A helical minibinder against an MPN domain-containing protein

The starting design was a 66-residue minibinder that laid two helices across a largely helical face of its target, an MPN domain-containing protein from Gammaproteobacteria. All structures and outcomes here were computed rather than measured, and real binding may differ.

Target sequence: MSTINLSPVFPANEQRVIQRALRLLEKYQRQPSESFTSASLTKTWLQLQMAHLEREVFIVMYLDNQHCLLERETLFTGTLSHTEVHPREVVKSALKHNAAAVILAHNHPSGTTEISQQDKYVTQRIAKALALVEVRVLDHLVVGKEVVSFAECGLL

Starting binder sequence: SPPPVLSRDASSLEGDSLEGLARFLLDLMREVEEAARRGADREVIREQLTRKVDEGIEEFRRRRAQ

This is the structural model for those sequences.
């Protein structure tokens, strides 16, 4: 799935305006001088992309050595489960994009930001798989009303 | 005349960075959600959102060009 779903409270025309702004912001973010070098920028970016979504979405952001965005892909839609995560697909995509690092993110439509045991397990599986191919997992961000960082909680 | 449905405008853009632009857009989205929750006129929301986004992007570009 390549399209982020917006909240039902946004009618189609408002959604188009927001999506246009999001595409423009992403275009700037792909420029070499516009890297994800700040935790604050990363959190704000992810809130803008995900906080209003009506369903859980799990994404991977693929980054180069300067932490510029190479690609953003949806790994999974719906309640996260360790049996539905396929680290080999993340590895394939990281290599396809020549990524040096990734940022993981998922949202909770409820607005809560609790880190679950499933979140921890999935993160470890992906991090172990990517380490074998020398791709770093910089963080995993849980997006709700606020944003919670695995790295800031000592979980990465 | 009644107050605008959306209060943020390009003057709230902080600096000339992508972070500032992202925060400006995020704050606008939060205002749209609140206005919709209050039952504000959706045509007014759409018109104001479109104008404020365009003005914010224009101001961002202007600051980057300096």
């Amino acid at each position: 799935m390549s399209t982020i779903n917006l909240s039902p409270v946004f009618p189609a025309n408002e959604q188009r305006v927001i999506q246009r702004a999001l595409r423009l912001l992403e275009k700037y973010q792909r420029q070499p001088s516009e890297s994800f070098t700040s935790a604050s920028l990363t959190k704000t970016w992810l809130q803008l992309q995900m906080a209003h979504l009506e369903r859980e979405v799990f994404i991977v952001m693929y980054l180069d050595n300067q932490h510029c965005l190479l690609e953003r892909e949806t790994l999974f839609t719906g309640t996260l489960s360790h049996t539905e995560v396929h680290p080999r697909e993340v590895v394939k995509s990281a290599l396809k994009h020549n990524a040096a690092a990734v940022i993981l993110a998922h949202n909770h439509p409820s607005g809560t930001t609790e880190i679950s045991q499933q979140d921890k397990y999935v993160t470890q599986r992906i991090a172990k798989a990517l380490a074998l191919v020398e791709v770093r997992v910089l963080d995993h961000l849980v997006v709700g009303k606020e944003v919670v960082s695995f790295a800031e909680c000592g979980l990465l | 005349s009644p107050p605008p449905v959306l209060s943020r405008d390009a003057s709230s853009l902080e600096g000339d960075s992508l972070e500032g632009l992202a925060r400006f857009l995020l704050d606008l989205m939060r205002e749209v959600e609140e206005a919709a929750r209050r039952g504000a006129d959706r045509e007014v929301i759409r018109e104001q959102l479109t104008r404020k986004v365009d003005e914010g992007i224009e101001e961002f570009r202007r600051r980057r060009a300096q």

On the binder's first helix, Leu21, Leu25, Leu26 and Met29 covered a hydrophobic strip that included target Ile18, Ala21, Leu25 and Leu48, while binder Glu19 and Arg23 hydrogen-bonded to target Ser40. The second helix ran along target Val17, Leu24 and Tyr28, with salt bridges from binder Asp54 to target Arg20 and binder Arg64 to target Glu34. Each variant made replacements in the baseline, meaning the best binder up to that point.

1. L25V, L26F and M29W probably left the binder holding the target just as tightly, according to the prediction. The shorter Val25 kept target Ala21 and Leu48 but lost target Leu25, and Phe26 exchanged target Leu48 for Thr44. Trp29 left target Ile18 and His52 for Leu6, Phe10 and Ala51. Gains and losses may have cancelled, and the starting design remained the baseline.

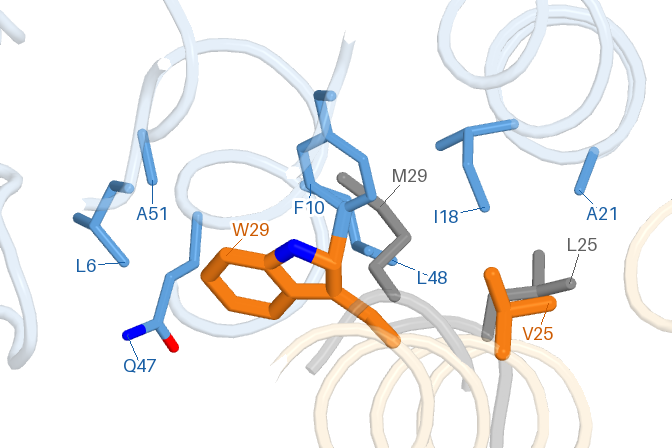
M29W and L25V near target Phe10, Ala21 and Leu48, with old side chains in gray, new ones in orange and target residues in blue. These views use one predicted model apiece and draw its polar contacts as dashes; only those that persist from model to model count as bonds in the text.

2. For the binder carrying L18W and E19I, predicted association was disfavored relative to the baseline. Leu18 had rested against target Tyr28, Gln29 and Glu34, and Glu19 had hydrogen-bonded to target Ser40. The variant could not be placed reliably, so crowding by the bulky indole is only a guess.

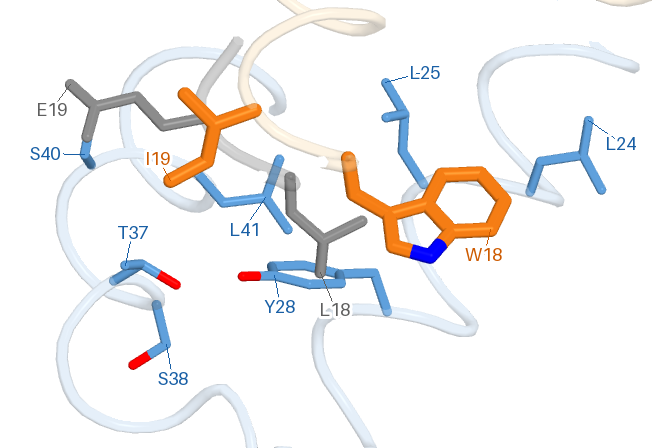
L18W and E19I with target Leu25, Tyr28, Ser40 and Leu41.

3. R23Q with D54Y weakened modelled binding. Arg23 had donated a hydrogen bond to target Ser40, and Asp54 had paired with target Arg20. No dependable arrangement emerged for the variant. A neutral tyrosine cannot keep a salt bridge, which may have mattered, but its effect could not be separated from that of shortening binder residue 23.

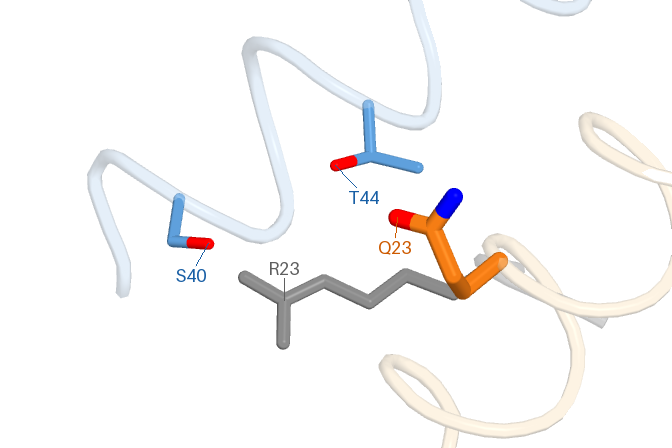
R23Q beside target Ser40 and Thr44.

4. L21Y and R61Y were predicted to leave the binder less tightly bound. Leu21 had contacted target Leu25, whereas Arg61 had only grazed target Leu24 and Tyr28. Where the tyrosines would sit was uncertain. A large ring with a polar tip may fit poorly at binder position 21, though either replacement could have been responsible.

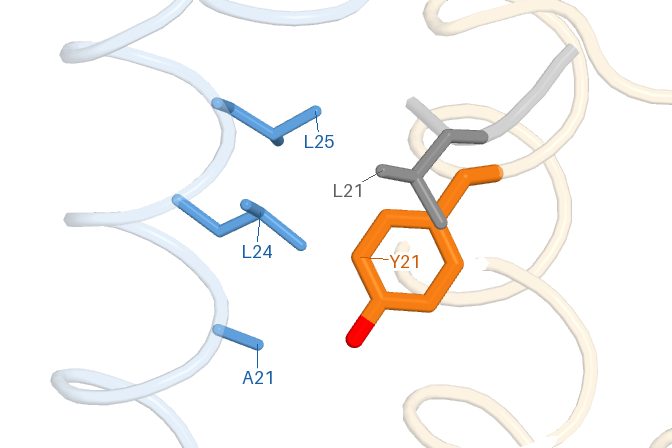
L21Y with target Ala21, Leu24 and Leu25.

5. With E33D and R61K, computed association was on par with the baseline. Glu33 had lain against target Phe10, which the shorter aspartate hardly reached, while Lys61 settled onto target Leu24 more closely than the arginine had. Contacts elsewhere shifted in both directions, and neither of these charge-preserving replacements was kept.

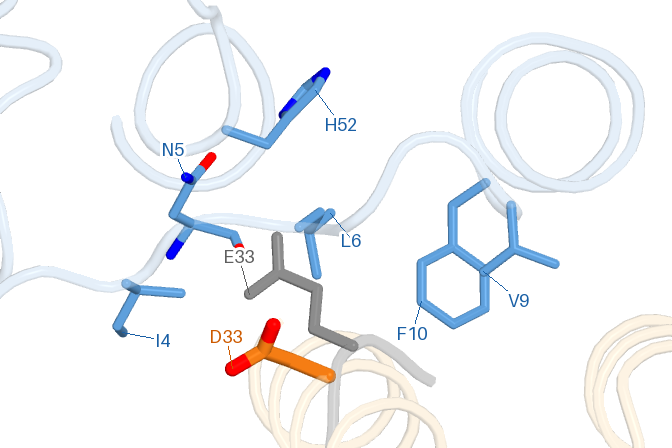
E33D near target Leu6, Phe10 and His52.

6. M29Q with T50E strengthened predicted binding, and both entered the baseline. Met29 had touched target Ile18, Leu48 and His52; Gln29 lay against target Phe10 instead. On the second helix, Thr50 had skimmed target Val17 and Arg20, and the longer Glu50 made proper contact with that valine. Binder Leu26 also gained target Thr44, while binder Leu18 lost target Gln29. An amide may suit the edge of the hydrophobic strip, and glutamate's methylenes may cover the valine better, but neither replacement was tested alone.

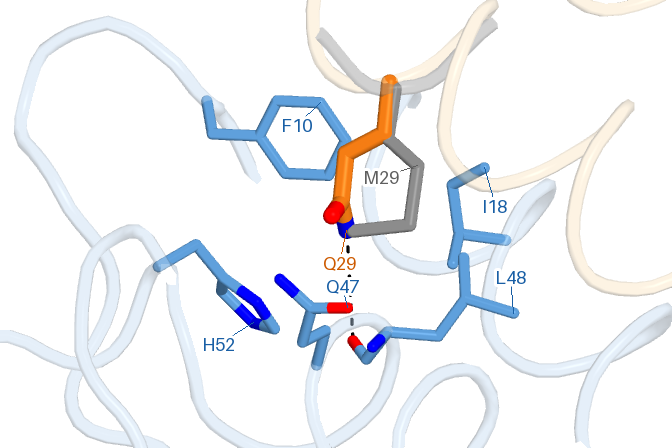
M29Q among target Phe10, Ile18, Leu48 and His52.

7. R8T and A22V were expected to leave binding about as tight as before. Binder residue 8, in a loop, made no lasting contact with the target in either form. On the first helix, Ala22 had touched target Thr44, and valine extended this to target Leu41 and Trp45. The added contact brought no evident benefit, and the baseline stood.

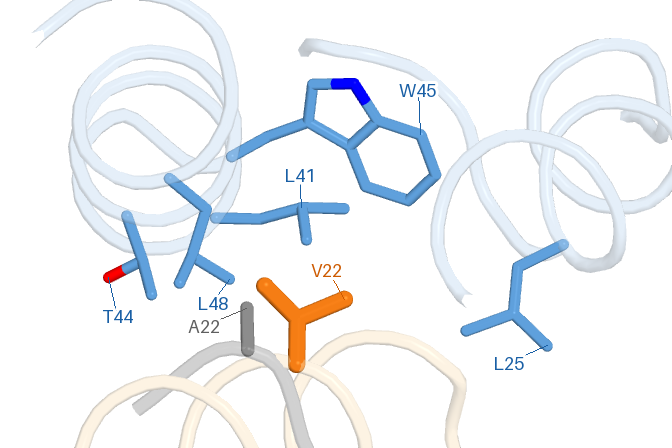
A22V facing target Leu41, Thr44 and Trp45.

8. For the binder carrying E19A, E50F and R64P, modelled association was strongly disfavored. Glu19 had hydrogen-bonded to target Ser40, Glu50 had covered target Val17, and Arg64 had leaned on target Tyr28 while pairing with target Glu34. The variant had no trustworthy placement. Alanine and proline cannot make those polar interactions, and proline may also have disturbed the end of the second helix.

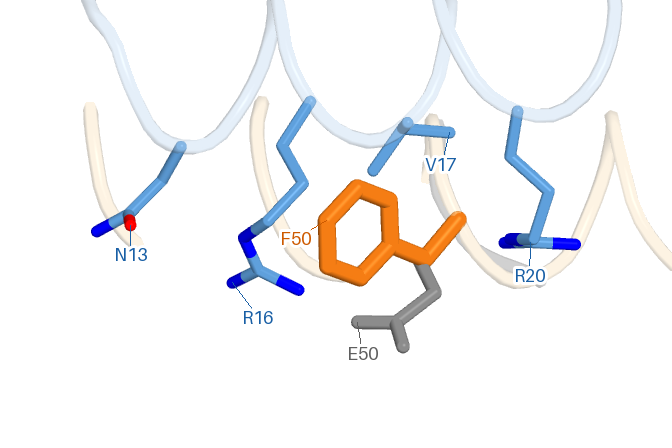
E50F, with the variant laid onto the earlier design's pose, near target Asn13, Arg16, Val17 and Arg20.

9. A22L greatly strengthened predicted binding and was carried forward. Where alanine had reached only target Thr44, leucine nestled among target Leu41, Thr44, Trp45 and Leu48. Elsewhere, binder Ile45 gained target Glu14 and binder Leu25 lost target Ala21. As the sole replacement, Leu22 earned the credit. It apparently filled a hydrophobic recess, extending to target Leu48 as valine had not.

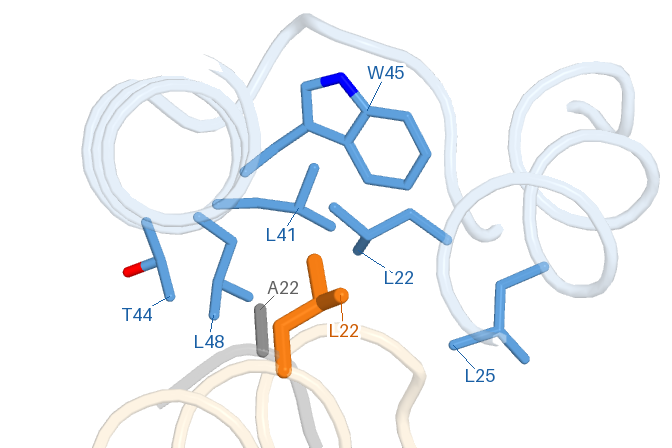
A22L with target Leu41, Thr44, Trp45 and Leu48.

10. L22E was predicted to leave the binder far less tightly bound. It removed the leucine lying against target Leu41, Thr44, Trp45 and Leu48, and the binder no longer found a convincing position. Glutamate has comparable reach, so the likely penalty was burying a carboxylate among mostly nonpolar side chains.

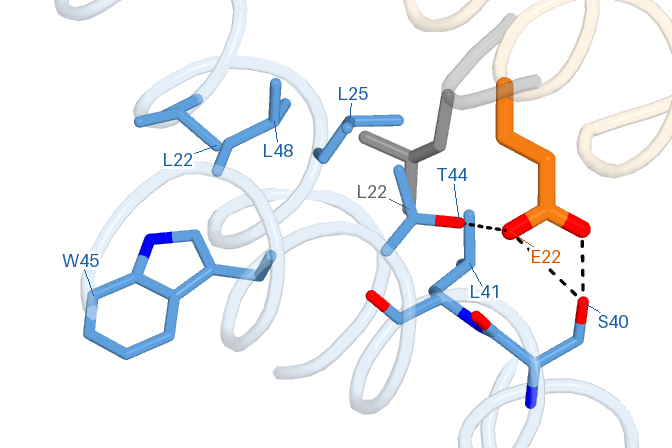
L22E near target Leu25, Leu41, Trp45 and Leu48.

11. With Q29R and I57L, computed association roughly matched the baseline, which was retained. In that baseline, Gln29 hydrogen-bonded to target Gln15 and His52 and touched target Leu48. Arginine instead lay on target Phe10 and bonded to the backbone of target Gln47, perhaps a fair exchange of polar interactions. Leu57 kept isoleucine's contact with target Ala21 and added target Leu25.

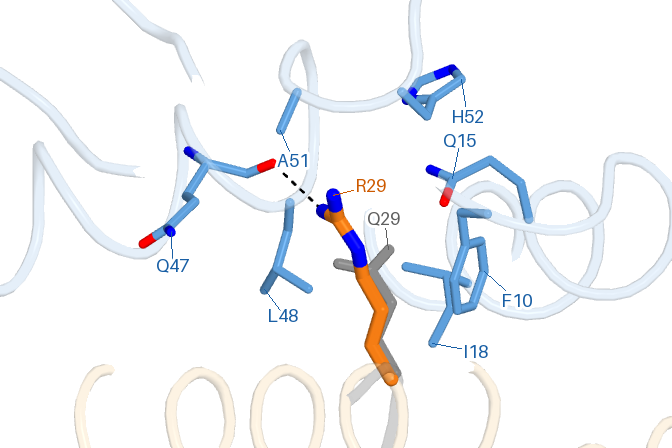
Q29R among target Phe10, Gln15, Gln47 and His52.

12. S17N left modelled binding essentially unchanged and was not kept. Serine and asparagine alike only brushed target Glu34 from a binder loop, so swapping one small polar group for another presumably altered little at the interface.

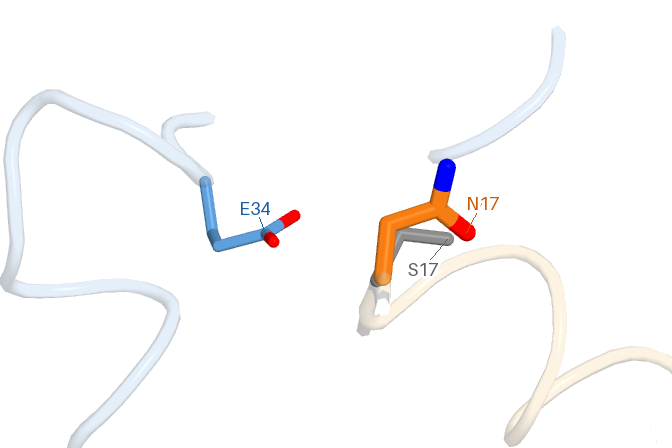
S17N beside target Glu34.

13. R23E probably left the binder just as tightly bound, judging by the prediction. Arg23, which in this baseline hydrogen-bonded to target Thr44, gave way to a glutamate that scarcely met target Ser40 and Thr44. Tolerance of a charge reversal suggested that this hydrogen bond contributed little. The arginine stayed.

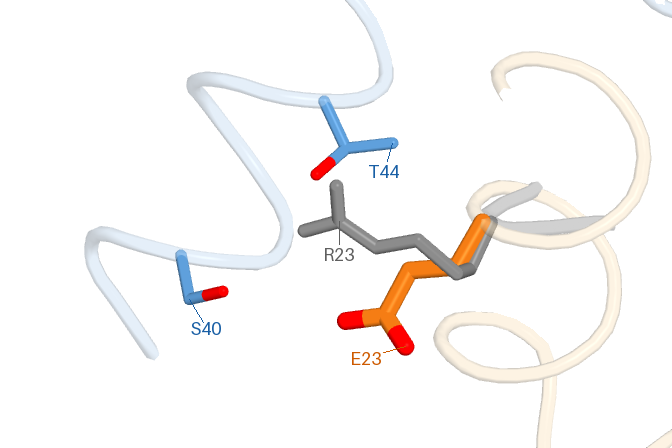
R23E with target Ser40 and Thr44.

14. For the binder carrying Q29F, predicted association was disfavored relative to the baseline. The ring contacted target Gln15, Ile18 and His52, but gave up glutamine's hydrogen bonds to target Gln15 and His52 and its contact with target Leu48. Nonpolar bulk seemingly could not compensate at this partly polar site.

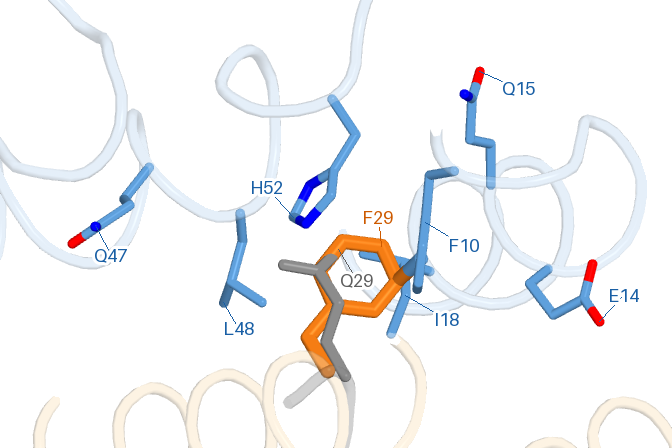
Q29F among target Gln15, Ile18 and His52.

15. Q29L, R46F and F60V together greatly weakened computed binding. Besides the hydrogen-bonding Gln29, they removed Arg46 from beside target Asn13 and Glu14, and Phe60 from against target Tyr28. The new contacts could not be read with confidence. Losing polar partners, a positive charge near a glutamate or an aromatic pairing could each have contributed.

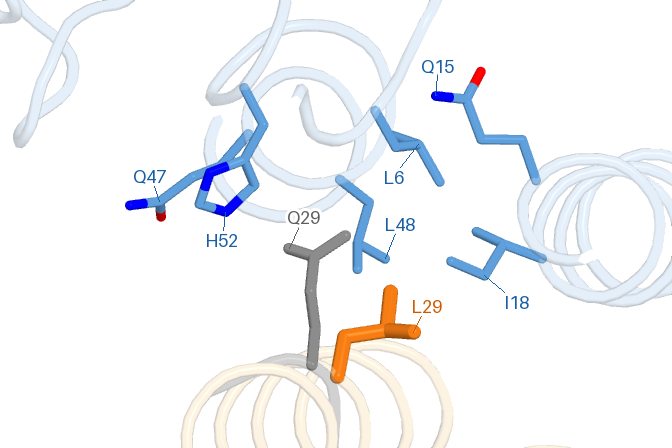
Q29L near target Gln15, Ile18, Leu48 and His52.

16. L22I and E50D were expected to leave the binder much less tightly bound. Ile22 retained target Thr44, Trp45 and Leu48 but lost target Leu41, and binder Leu26 slipped off target Thr44. Asp50 traded contact with target Val17 for a salt bridge to target Arg20. A beta-branched side chain may fit the recess less well than leucine, but the replacements came together, and these modest shifts did not fully explain so large a drop.

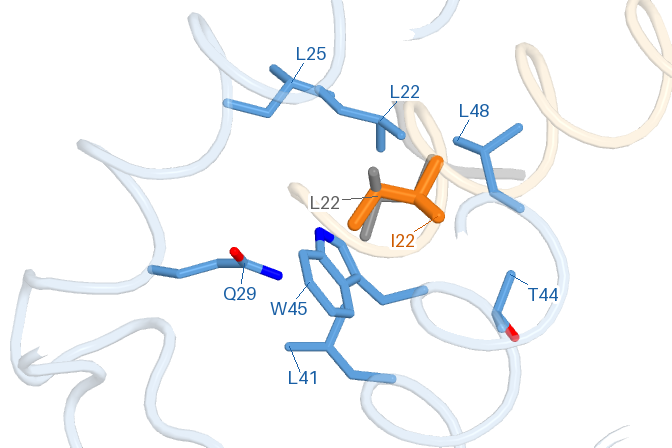
L22I with target Leu41, Thr44, Trp45 and Leu48.

17. For the binder carrying S12Q, E19L and L21A, predicted association was favored over the baseline, and all three were kept. Binder loop residue 12 had no persistent target contact before or after. Leu19 gave up the hydrogen bond to target Ser40 but still lay against it and target Leu41, plausibly a better neighbor for leucine than for glutamate. Ala21 still touched target Leu25, while binder Leu25 regained target Ala21 and binder Ile57 reached target Leu25. The smaller alanine may have let the helices settle closer, although no replacement was isolated.

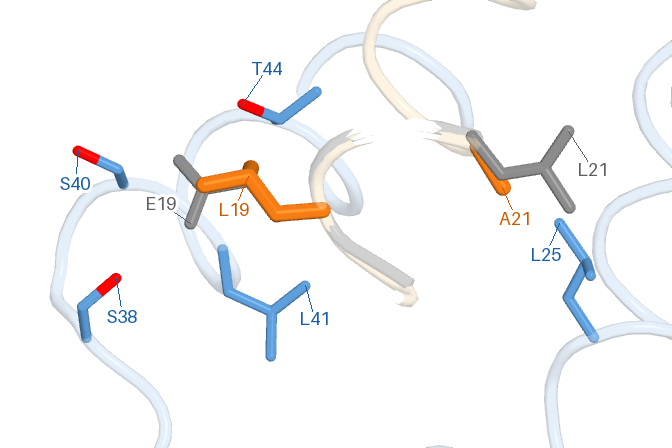
E19L and L21A with target Leu25, Ser40 and Leu41.

The best design overall was variant 17, which carried S12Q, E19L, L21A, A22L, M29Q and T50E. It was predicted to bind far better than the starting design, with a confidently modelled interface.

Final binder sequence: SPPPVLSRDASQLEGDSLLGALRFLLDLQREVEEAARRGADREVIREQLERKVDEGIEEFRRRRAQ

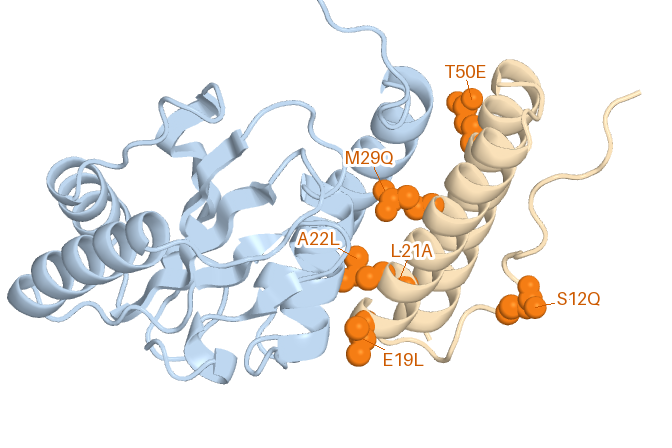
The whole final complex, with the target in pale blue, the binder in pale orange and side chains that differ from the start as orange spheres.

Above all, the predictions favored leucine at binder position 22, seated among target Leu41, Thr44, Trp45 and Leu48. Around it, binder Leu18, Leu19, Ala21, Leu25 and Leu26 formed a nonpolar face. At binder position 29, near target Phe10 and His52, glutamine was preferred to phenylalanine, and arginine was tolerated alongside another replacement. On the second helix, the favored design covered target Val17 with Leu49, Glu50 and Val53, and target Ala21, Leu25 and Tyr28 with Ile57 and Phe60. Binder Arg42, Asp54 and Arg64 met the opposite charges of target Glu14, Arg20 and Glu34, respectively, though their individual worth was not established. Binder positions 17 and 23 accepted the polar alternatives tried.

The clearest things the predictions disfavored were a negative charge at binder position 22 and a side chain too short to fill that site. They also disfavored combinations that put isoleucine there, placed large aromatics at binder positions 18 or 21, or removed the second helix's salt bridges or Phe60, although none of those losses could be assigned to a single residue.